# Reshaping a nanobody interface on a GNAT family N-acetyltransferase

The target was a GNAT family N-acetyltransferase from Planctomycetia, possibly a single domain of a longer protein. Enzymes of this family transfer an acetyl group from acetyl-CoA to an acceptor molecule.

The target sequence was: MNIPTTVNSLNDEPFAVVEQFSEVQIVQLHELVQQQWWGGKRTLEQVRIMAANSSLTIGLADAASGRLIGFCRALTDFIFRATIYDVMVDRAYQGQGLGGKLLDTLCNHPRMQEVSQIYLACEPRLFPFYERWGFKVYEARTEWMVKVQREEL

The site posed a mixed chemical problem. A strand carrying Val17 and Val18 ran into a loop from Glu19 to Ser22, and then into a helix on which Glu23, Val24, Val27, Gln28 and Glu31 were exposed. Nonpolar side chains therefore lay among acidic ones, so a binder had to cover the former without bringing uncompensated negative charge to the latter. Beside them, the loop Ala64-Ser65-Gly66-Arg67 offered only small side chains before ending in a positive charge.

The binder was a nanobody of 121 residues, numbered sequentially along the chain rather than by an antibody scheme. Its starting sequence was: QVQLVESGGGSVQAGGSLRLSCAASGVTIRNYDLGWFRQAPGKQREFVAAITKADGRTYYADSVKGRFTITRDNAKNTMYLQMDSLKPEDTAVYYCNAERFVGRYSGERYWGQGTQVTVSS

Predicted complex (target, then binder):
Amino acid sequence: MNIPTTVNSLNDEPFAVVEQFSEVQIVQLHELVQQQWWGGKRTLEQVRIMAANSSLTIGLADAASGRLIGFCRALTDFIFRATIYDVMVDRAYQGQGLGGKLLDTLCNHPRMQEVSQIYLACEPRLFPFYERWGFKVYEARTEWMVKVQREEL
Amino acid sequence: QVQLVESGGGSVQAGGSLRLSCAASGVTIRNYDLGWFRQAPGKQREFVAAITKADGRTYYADSVKGRFTITRDNAKNTMYLQMDSLKPEDTAVYYCNAERFVGRYSGERYWGQGTQVTVSS
Repeated sequence: MNIPTTVNSLNDEPFAVVEQFSEVQIVQLHELVQQQWWGGKRTLEQVRIMAANSSLTIGLADAASGRLIGFCRALTDFIFRATIYDVMVDRAYQGQGLGGKLLDTLCNHPRMQEVSQIYLACEPRLFPFYERWGFKVYEARTEWMVKVQREEL
Repeated sequence: QVQLVESGGGSVQAGGSLRLSCAASGVTIRNYDLGWFRQAPGKQREFVAAITKADGRTYYADSVKGRFTITRDNAKNTMYLQMDSLKPEDTAVYYCNAERFVGRYSGERYWGQGTQVTVSS
């Protein structure tokens, strides 16, 4: 699974896009997940399984070091529906437009161009951010139902 | 042409120490992220430790933190894993790994053939 990111892209961007991850980058992805309020209990192995089984994964790596400092993923059939999860930028790298670079890369990905609808869930404070990519709060006739299989203790 | 060769494995009693080496040829390890992984019989290969090429930052699995230390010697083109306070659950074949970026969708990845570590109670 793990693919190192090129340090020398054909442009002079300080960050390189990766779509597969080296073993070091999987560890770094786990660290990014641990920074999130929802991710503290996820193990390295769970993160590895998540990455391997996501339909698309997009990472941002520091071009000089290869350190993974940004991530997002989609689950999709590539035709009707996609859902975006886990849009993350390392705290030390926030404020540089990298969340936008992740979304640009994912939404403009060639394999995503046939998808009819793209969904995500986010805190209301992030609505202005995602609206820049055309997301709107969506009120449909259908409702989400959940089956909880694992209780948190 | 690229080879990673582990050595330093063996049998030791619980509480003992071993030092594994990974000698590289055909590549210059200074340009690679380096790691150690292990696989016990019947289990999947699991991450043990890594050291980055750029800033030398180290990473450890929770099960080995404080007991294992990864280092690299670029002059000898060799990396090491110092294993202290060994436990029976550390028994496994240990593999070294070297990786670097080569493109958005691809990269260089090399694995050694492994060295056995056996820790007796």

In the starting model, Tyr59 of CDR2 packed against Val27, Gln28 and Glu31, while Phe47 of the framework covered Val27 and Leu44. In CDR3, Arg104 paired with Glu19 of the target, and Glu99 hydrogen-bonded to the backbone of Glu23 despite the like charge of that residue. Structures and binding changes alike were computed with a structure prediction model, not measured. Each candidate below was compared with the parent sequence, meaning the best design up to that point.

1. The first candidate carried the swap p.Phe101Ile, in CDR3. It ranked about level with the parent sequence, which was retained. Phe101 had made only marginal contact with Gln25 of the target. Ile101 packed against Val18, Gln20 and Ser22, and nearby Thr52 and Arg104 of the binder also gained contacts. The contacts do not explain why this larger set brought no predicted gain.

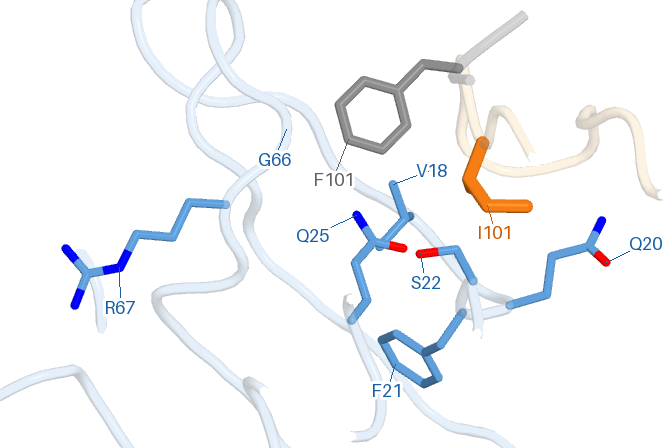
Close-up of p.Phe101Ile, with the old side chain in gray, the new one in orange and target residues, including Val18, Gln20, Ser22 and Gln25, in blue. These views use one predicted model apiece and draw its polar contacts as dashes; the text goes by what most predictions agree on, which may be fewer bonds.

2. The next candidate tested p.Arg104His, also in CDR3. The swap was predicted to impair binding severely, and the parent sequence stayed in place. Arg104 had packed on Val17 and Glu19 of the target, formed a salt bridge with Glu19 and shared a backbone-to-backbone hydrogen bond with it. His104 could not be placed with confidence. Histidine is shorter than arginine and largely uncharged at neutral pH, so the likely cost was the loss of a dependable positive charge opposite Glu19.

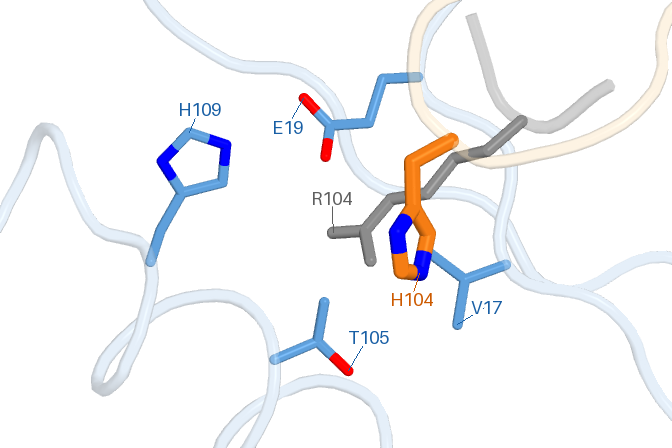
Close-up of p.Arg104His, with Val17, Glu19, Thr105 and His109 of the target.

3. In CDR2, the swap p.Lys53Phe was made where the binder faced the small-residue loop of the target. This candidate ranked far better and became the new parent sequence. The side chain of Lys53 had hydrogen-bonded to the backbone of Ser65; Phe53 gave up that bond and packed on Ser65 instead. The binder also shifted in the model, bringing Phe101 against Ala16 and Val18 and relieving the close approach of Glu99 to Glu23. A broad aromatic ring probably suited this shallow surface better than a flexible charged chain, although the shift makes it hard to say how much of the effect arose at position 53 itself.

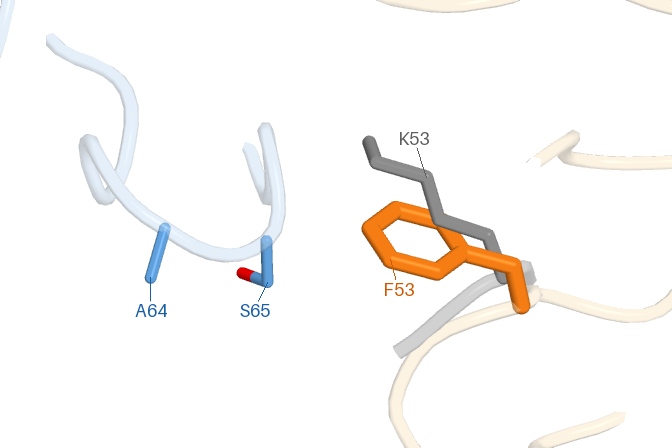
Close-up of p.Lys53Phe, with Ala64 and Ser65 of the target.

4. The swap p.Tyr105Gln altered the CDR3 residue next to Arg104. Predicted binding was reduced, and the parent sequence, now containing Phe53, was kept. Tyr105 had packed on Glu19 of the target, whereas Gln105 made no lasting contact. The backbone hydrogen bond between Arg104 and Glu19 disappeared as well. The smaller, non-aromatic glutamine probably offered too little surface to cover Glu19.

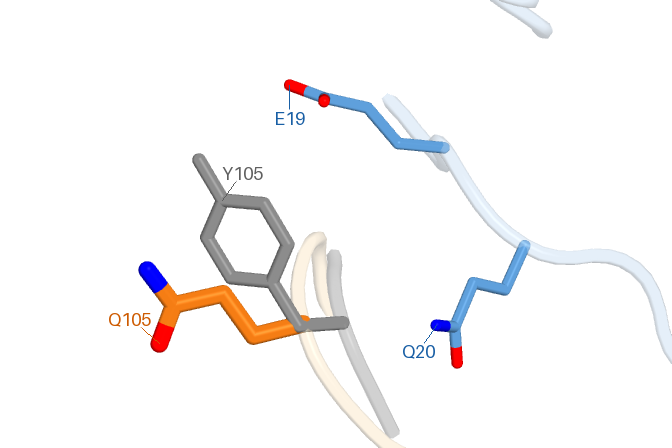
Close-up of p.Tyr105Gln, with Glu19 and Gln20 of the target.

5. Two swaps were combined in the following candidate: p.Phe53Leu in CDR2 and p.Asn97Asp in CDR3. It ranked much worse than the parent sequence, which was not replaced. Phe53 had packed on Ser65, and Asn97 had grazed Glu23 of the target. Neither Leu53 nor Asp97 could be placed reliably. The leucine removed an aromatic ring, and the aspartate brought a negative charge towards an acidic residue; either could plausibly have done harm, but the pair was not tested separately.

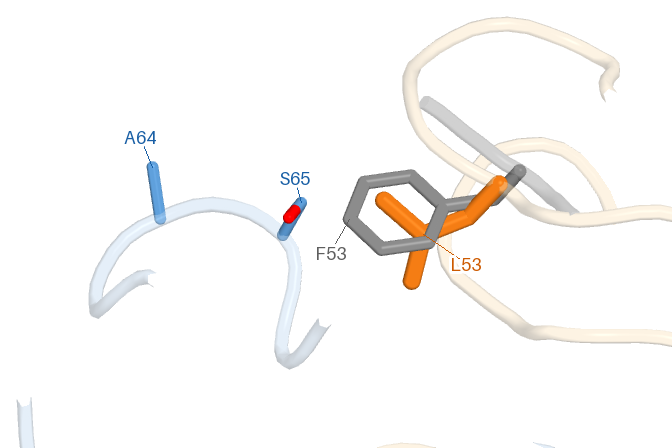
Close-up of p.Phe53Leu, with Ala64 and Ser65 of the target.

6. Position 53 was then tested alone with p.Phe53Met. This candidate ranked worse, and phenylalanine was retained in the parent sequence. Where Phe53 had packed on Ser65, Met53 made only slight contact with it, and Glu99 of the binder again came close to Glu23 of the target. Methionine is nonpolar but lacks an aromatic ring, which suggests that greasy character alone was not enough here.

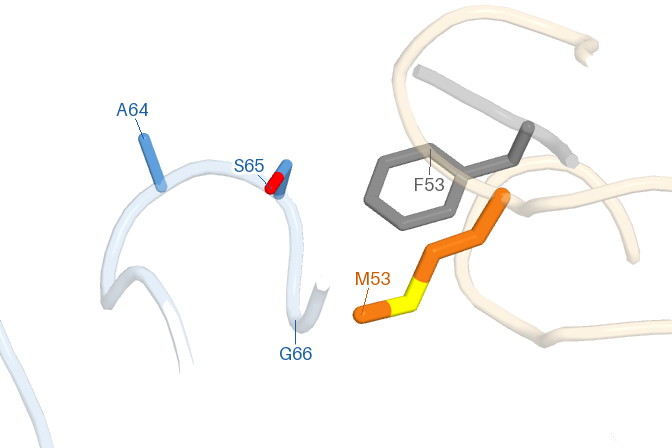
Close-up of p.Phe53Met, with Ala64, Ser65 and Gly66 of the target.

7. The next candidate joined p.Ala54Ile in CDR2 to p.Phe101Ile in CDR3. Together the swaps were predicted to weaken binding greatly, and neither was carried forward. Ile54 still packed on Ser65, as Ala54 had done. Ile101 gave up Ala16 and Gly66 but kept Val18, added Ser22 and formed a hydrogen bond from its own backbone to Gln25. The model also shifted: Tyr105 left Glu19, the backbone bond of Arg104 moved from Glu19 to Val17, and Glu99 approached Glu23 once more. The lost contacts around Glu19 may have contributed, but the effects of the two swaps cannot be separated.

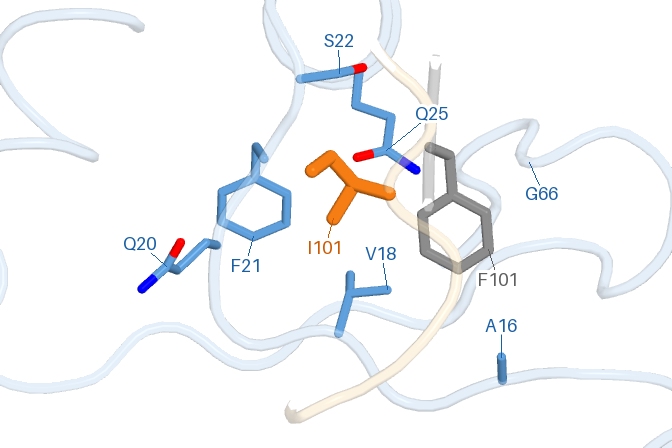
Close-up of p.Phe101Ile in the candidate that also carried p.Ala54Ile, with target residues including Ala16, Val18, Ser22, Gln25 and Gly66.

8. Position 54 was revisited with p.Ala54Tyr. The swap was predicted to improve binding, and the candidate became the new parent sequence. Ala54 had packed on Ser65 alone; Tyr54 reached both Ala64 and Ser65. The larger aromatic side chain probably covered more of this loop, whose own side chains are small.

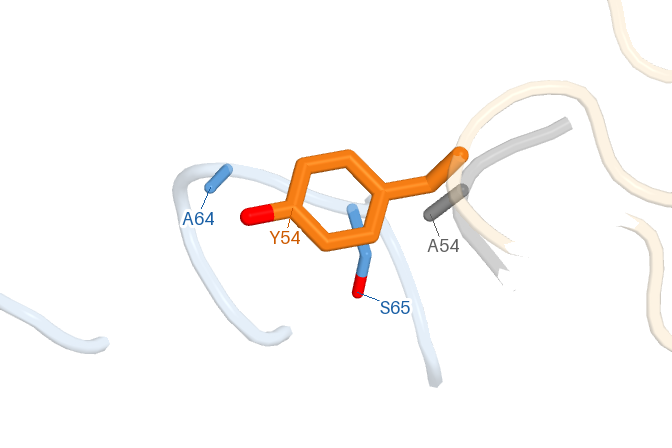
Close-up of p.Ala54Tyr, with Ala64 and Ser65 of the target.

9. In CDR3, p.Arg104Val replaced the arginine facing Glu19. The candidate ranked below the parent sequence, which continued unchanged. The salt bridge, the packing on Glu19 and the backbone hydrogen bond were all lost, leaving Val104 in faint contact with Val17. The model shifted, Tyr105 came away from Glu19, and Phe101 moved onto Ala61 and Ala63. Valine could share nonpolar contact with Val17 but had no charge to offer Glu19, which probably accounts for at least part of the decline.

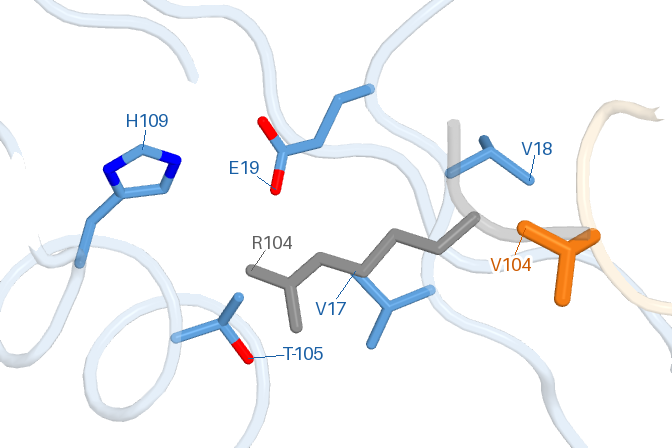
Close-up of p.Arg104Val, with Val17, Val18, Glu19, Thr105 and His109 of the target.

10. The swap p.Tyr105Ala cut the neighbouring side chain back to a methyl group. It was predicted to impair binding, so Tyr105 remained. In the parent model, Tyr105 packed on Glu19 and its backbone hydrogen-bonded to Gln20 of the target. Ala105 held neither contact, although Phe101 gained packing on Ala61. As with glutamine at this position, the probable loss was the bulk of the aromatic ring.

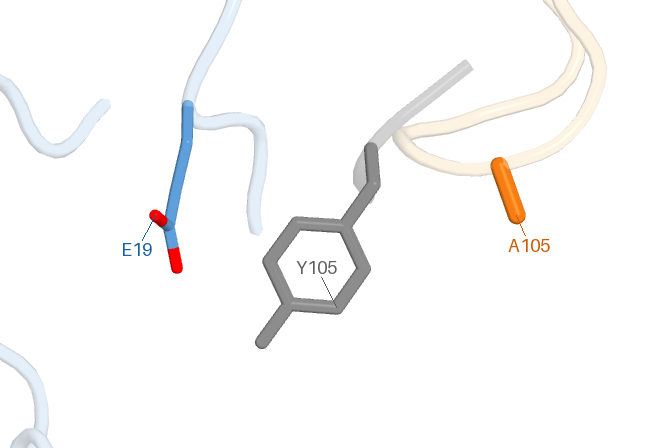
Close-up of p.Tyr105Ala, with Glu19 of the target.

11. The swap p.Tyr59Glu placed an acid in CDR2, opposite the target's helix. Predicted binding was sharply reduced, and the parent sequence was retained. Tyr59 had packed on Val27 and Glu31 and hydrogen-bonded to Gln28; Glu59 had no reliable placement. A negative charge was probably a poor replacement for an aromatic ring beside a nonpolar valine and an acidic Glu31.

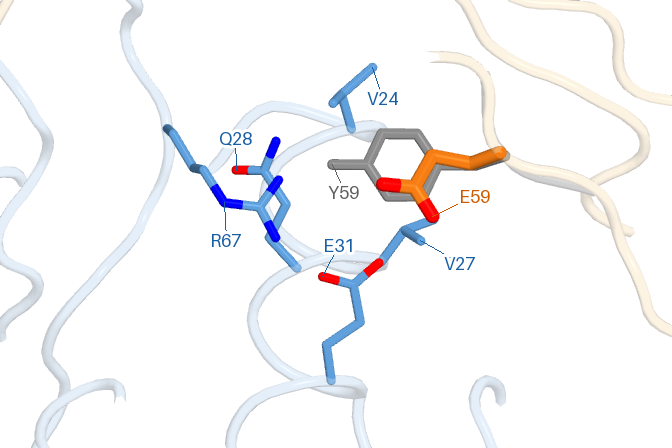
Close-up of p.Tyr59Glu, with Val24, Val27, Gln28, Glu31 and Arg67 of the target.

12. Another nonpolar side chain was placed opposite Glu19 by p.Arg104Leu. This candidate ranked far lower than the parent sequence, and Arg104 was kept. Leu104 touched Ala16 and Val17 only lightly, and every contact between Arg104 and Glu19 was gone. The model shifted, Tyr105 lost its packing on Glu19, and Phe101 exchanged Ala16 and Val18 for Ser22. Leucine is larger than valine but equally uncharged, so added bulk evidently did not make up for the missing positive charge.

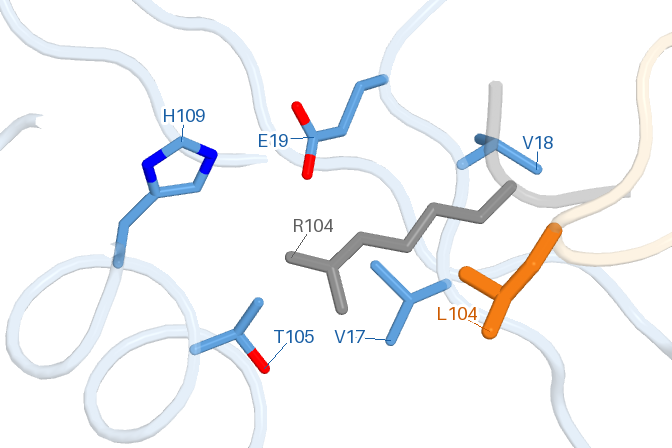
Close-up of p.Arg104Leu, with Val17, Val18, Glu19, Thr105 and His109 of the target.

13. Two CDR3 swaps, p.Phe101Ile and p.Gly107Ile, were introduced together. The candidate ranked better and became the new parent sequence, with both swaps carried forward. Phe101 had packed on Ala16 and Val18, while Ile101 packed on Val7 and Gln25. Gly107 had made no lasting contact, whereas Ile107 packed on Gln20, Phe21 and Ser22 of the target. The new nonpolar side chain at 107 probably helped by covering part of this loop, but the pair was not separated, so neither swap can be given the credit.

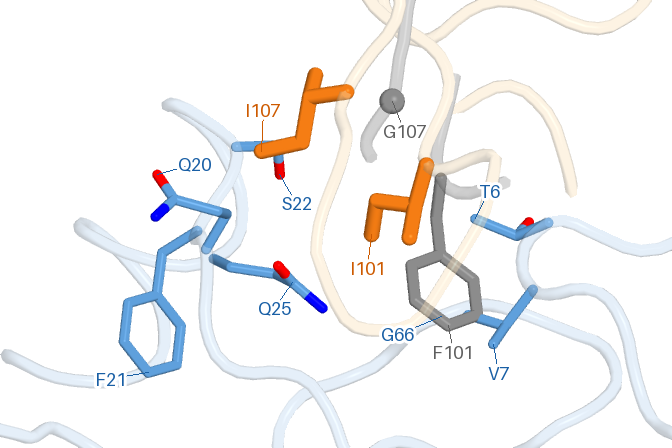
Close-up of p.Phe101Ile and p.Gly107Ile, with target residues including Val7, Gln20, Phe21, Ser22 and Gln25.

14. The next candidate paired p.Val102Asn with p.Ile107Asn, both in CDR3. It ranked worse, and the parent sequence kept Val102 and Ile107. Position 102 had no lasting target contact before or after the swap. At 107, the packing of isoleucine on Gln20, Phe21 and Ser22 dwindled to slight contact between Asn107 and the latter two. Replacing a nonpolar side chain with a polar one at 107 is the likelier cause, though an indirect effect of Asn102 cannot be excluded.

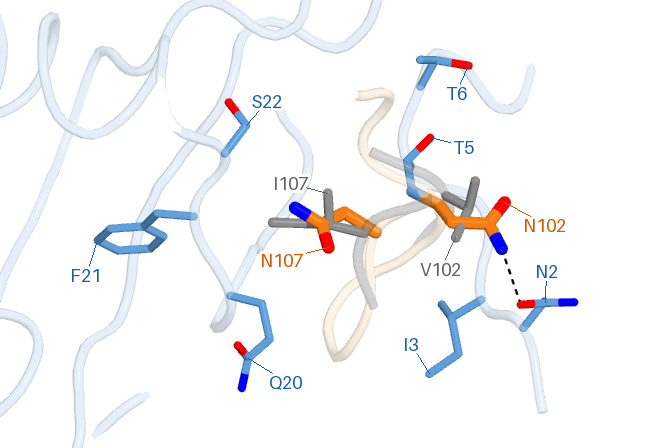
Close-up of p.Ile107Asn and p.Val102Asn, with target residues including Gln20, Phe21 and Ser22.

15. The last candidate combined p.Tyr54Gly in CDR2 with p.Arg104Thr in CDR3. Binding was predicted to be weakened greatly, and the parent sequence stood. Gly54 lost the packing of Tyr54 on Ala64 and Ser65. Thr104 kept the backbone hydrogen bond with Glu19, packed on Val17 and Val18, and hydrogen-bonded through its side chain to the backbone of Val17, but it could not form the salt bridge. The losses of aromatic surface and of positive charge probably both mattered, in proportions this double swap cannot reveal.

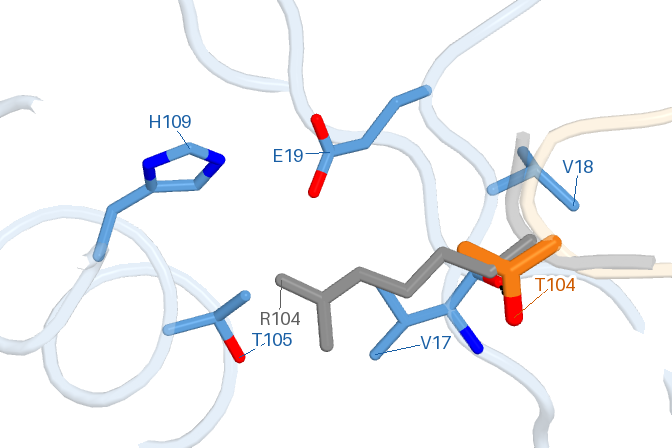
Close-up of p.Arg104Thr, with Val17, Val18, Glu19, Thr105 and His109 of the target.

The best-ranked design was therefore the one with p.Lys53Phe, p.Ala54Tyr, p.Phe101Ile and p.Gly107Ile. It ranked far better than the starting sequence, and its interface was modelled with confidence, but whether it binds in reality remains unknown.

The final sequence was: QVQLVESGGGSVQAGGSLRLSCAASGVTIRNYDLGWFRQAPGKQREFVAAITFYDGRTYYADSVKGRFTITRDNAKNTMYLQMDSLKPEDTAVYYCNAERIVGRYSIERYWGQGTQVTVSS

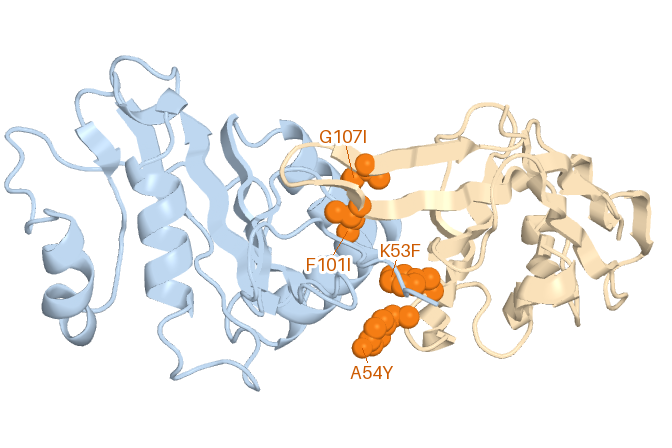
The whole final complex, with the target in pale blue, the binder in pale orange and the side chains that differ from the start shown as orange spheres.

Taken together, the predictions favored a binder that met each part of this surface with a different kind of side chain. Opposite Glu19, they favored arginine at position 104: histidine, valine and leucine each ranked worse, as did threonine in a double swap, and all four lacked its dependable positive charge. Beside it, they favored tyrosine at 105 over glutamine or alanine, consistent with a need for aromatic bulk.

Against the small-residue loop at Ala64 and Ser65, the predictions favored aromatic side chains at 53 and 54. Phenylalanine at 53 outranked lysine and methionine in single swaps, and tyrosine at 54 outranked alanine; the leucine, isoleucine and glycine variants at these positions were tested only alongside other changes. On the helix, tyrosine at 59 was favored for covering Val27 and reaching Gln28, and glutamate there was disfavored.

The evidence at the tip of CDR3 was less certain. Isoleucine at 107 appeared to suit the loop from Gln20 to Ser22, but it was tested only in pairs. Isoleucine at 101 depended on its surroundings, being neutral alone, part of a poor pair with Ile54 and part of a favorable pair with Ile107. Overall, the predictions advised against removing the positive charge facing Glu19, adding negative charge beside the acidic helix, or trimming the aromatic side chains that covered the flat parts of the site.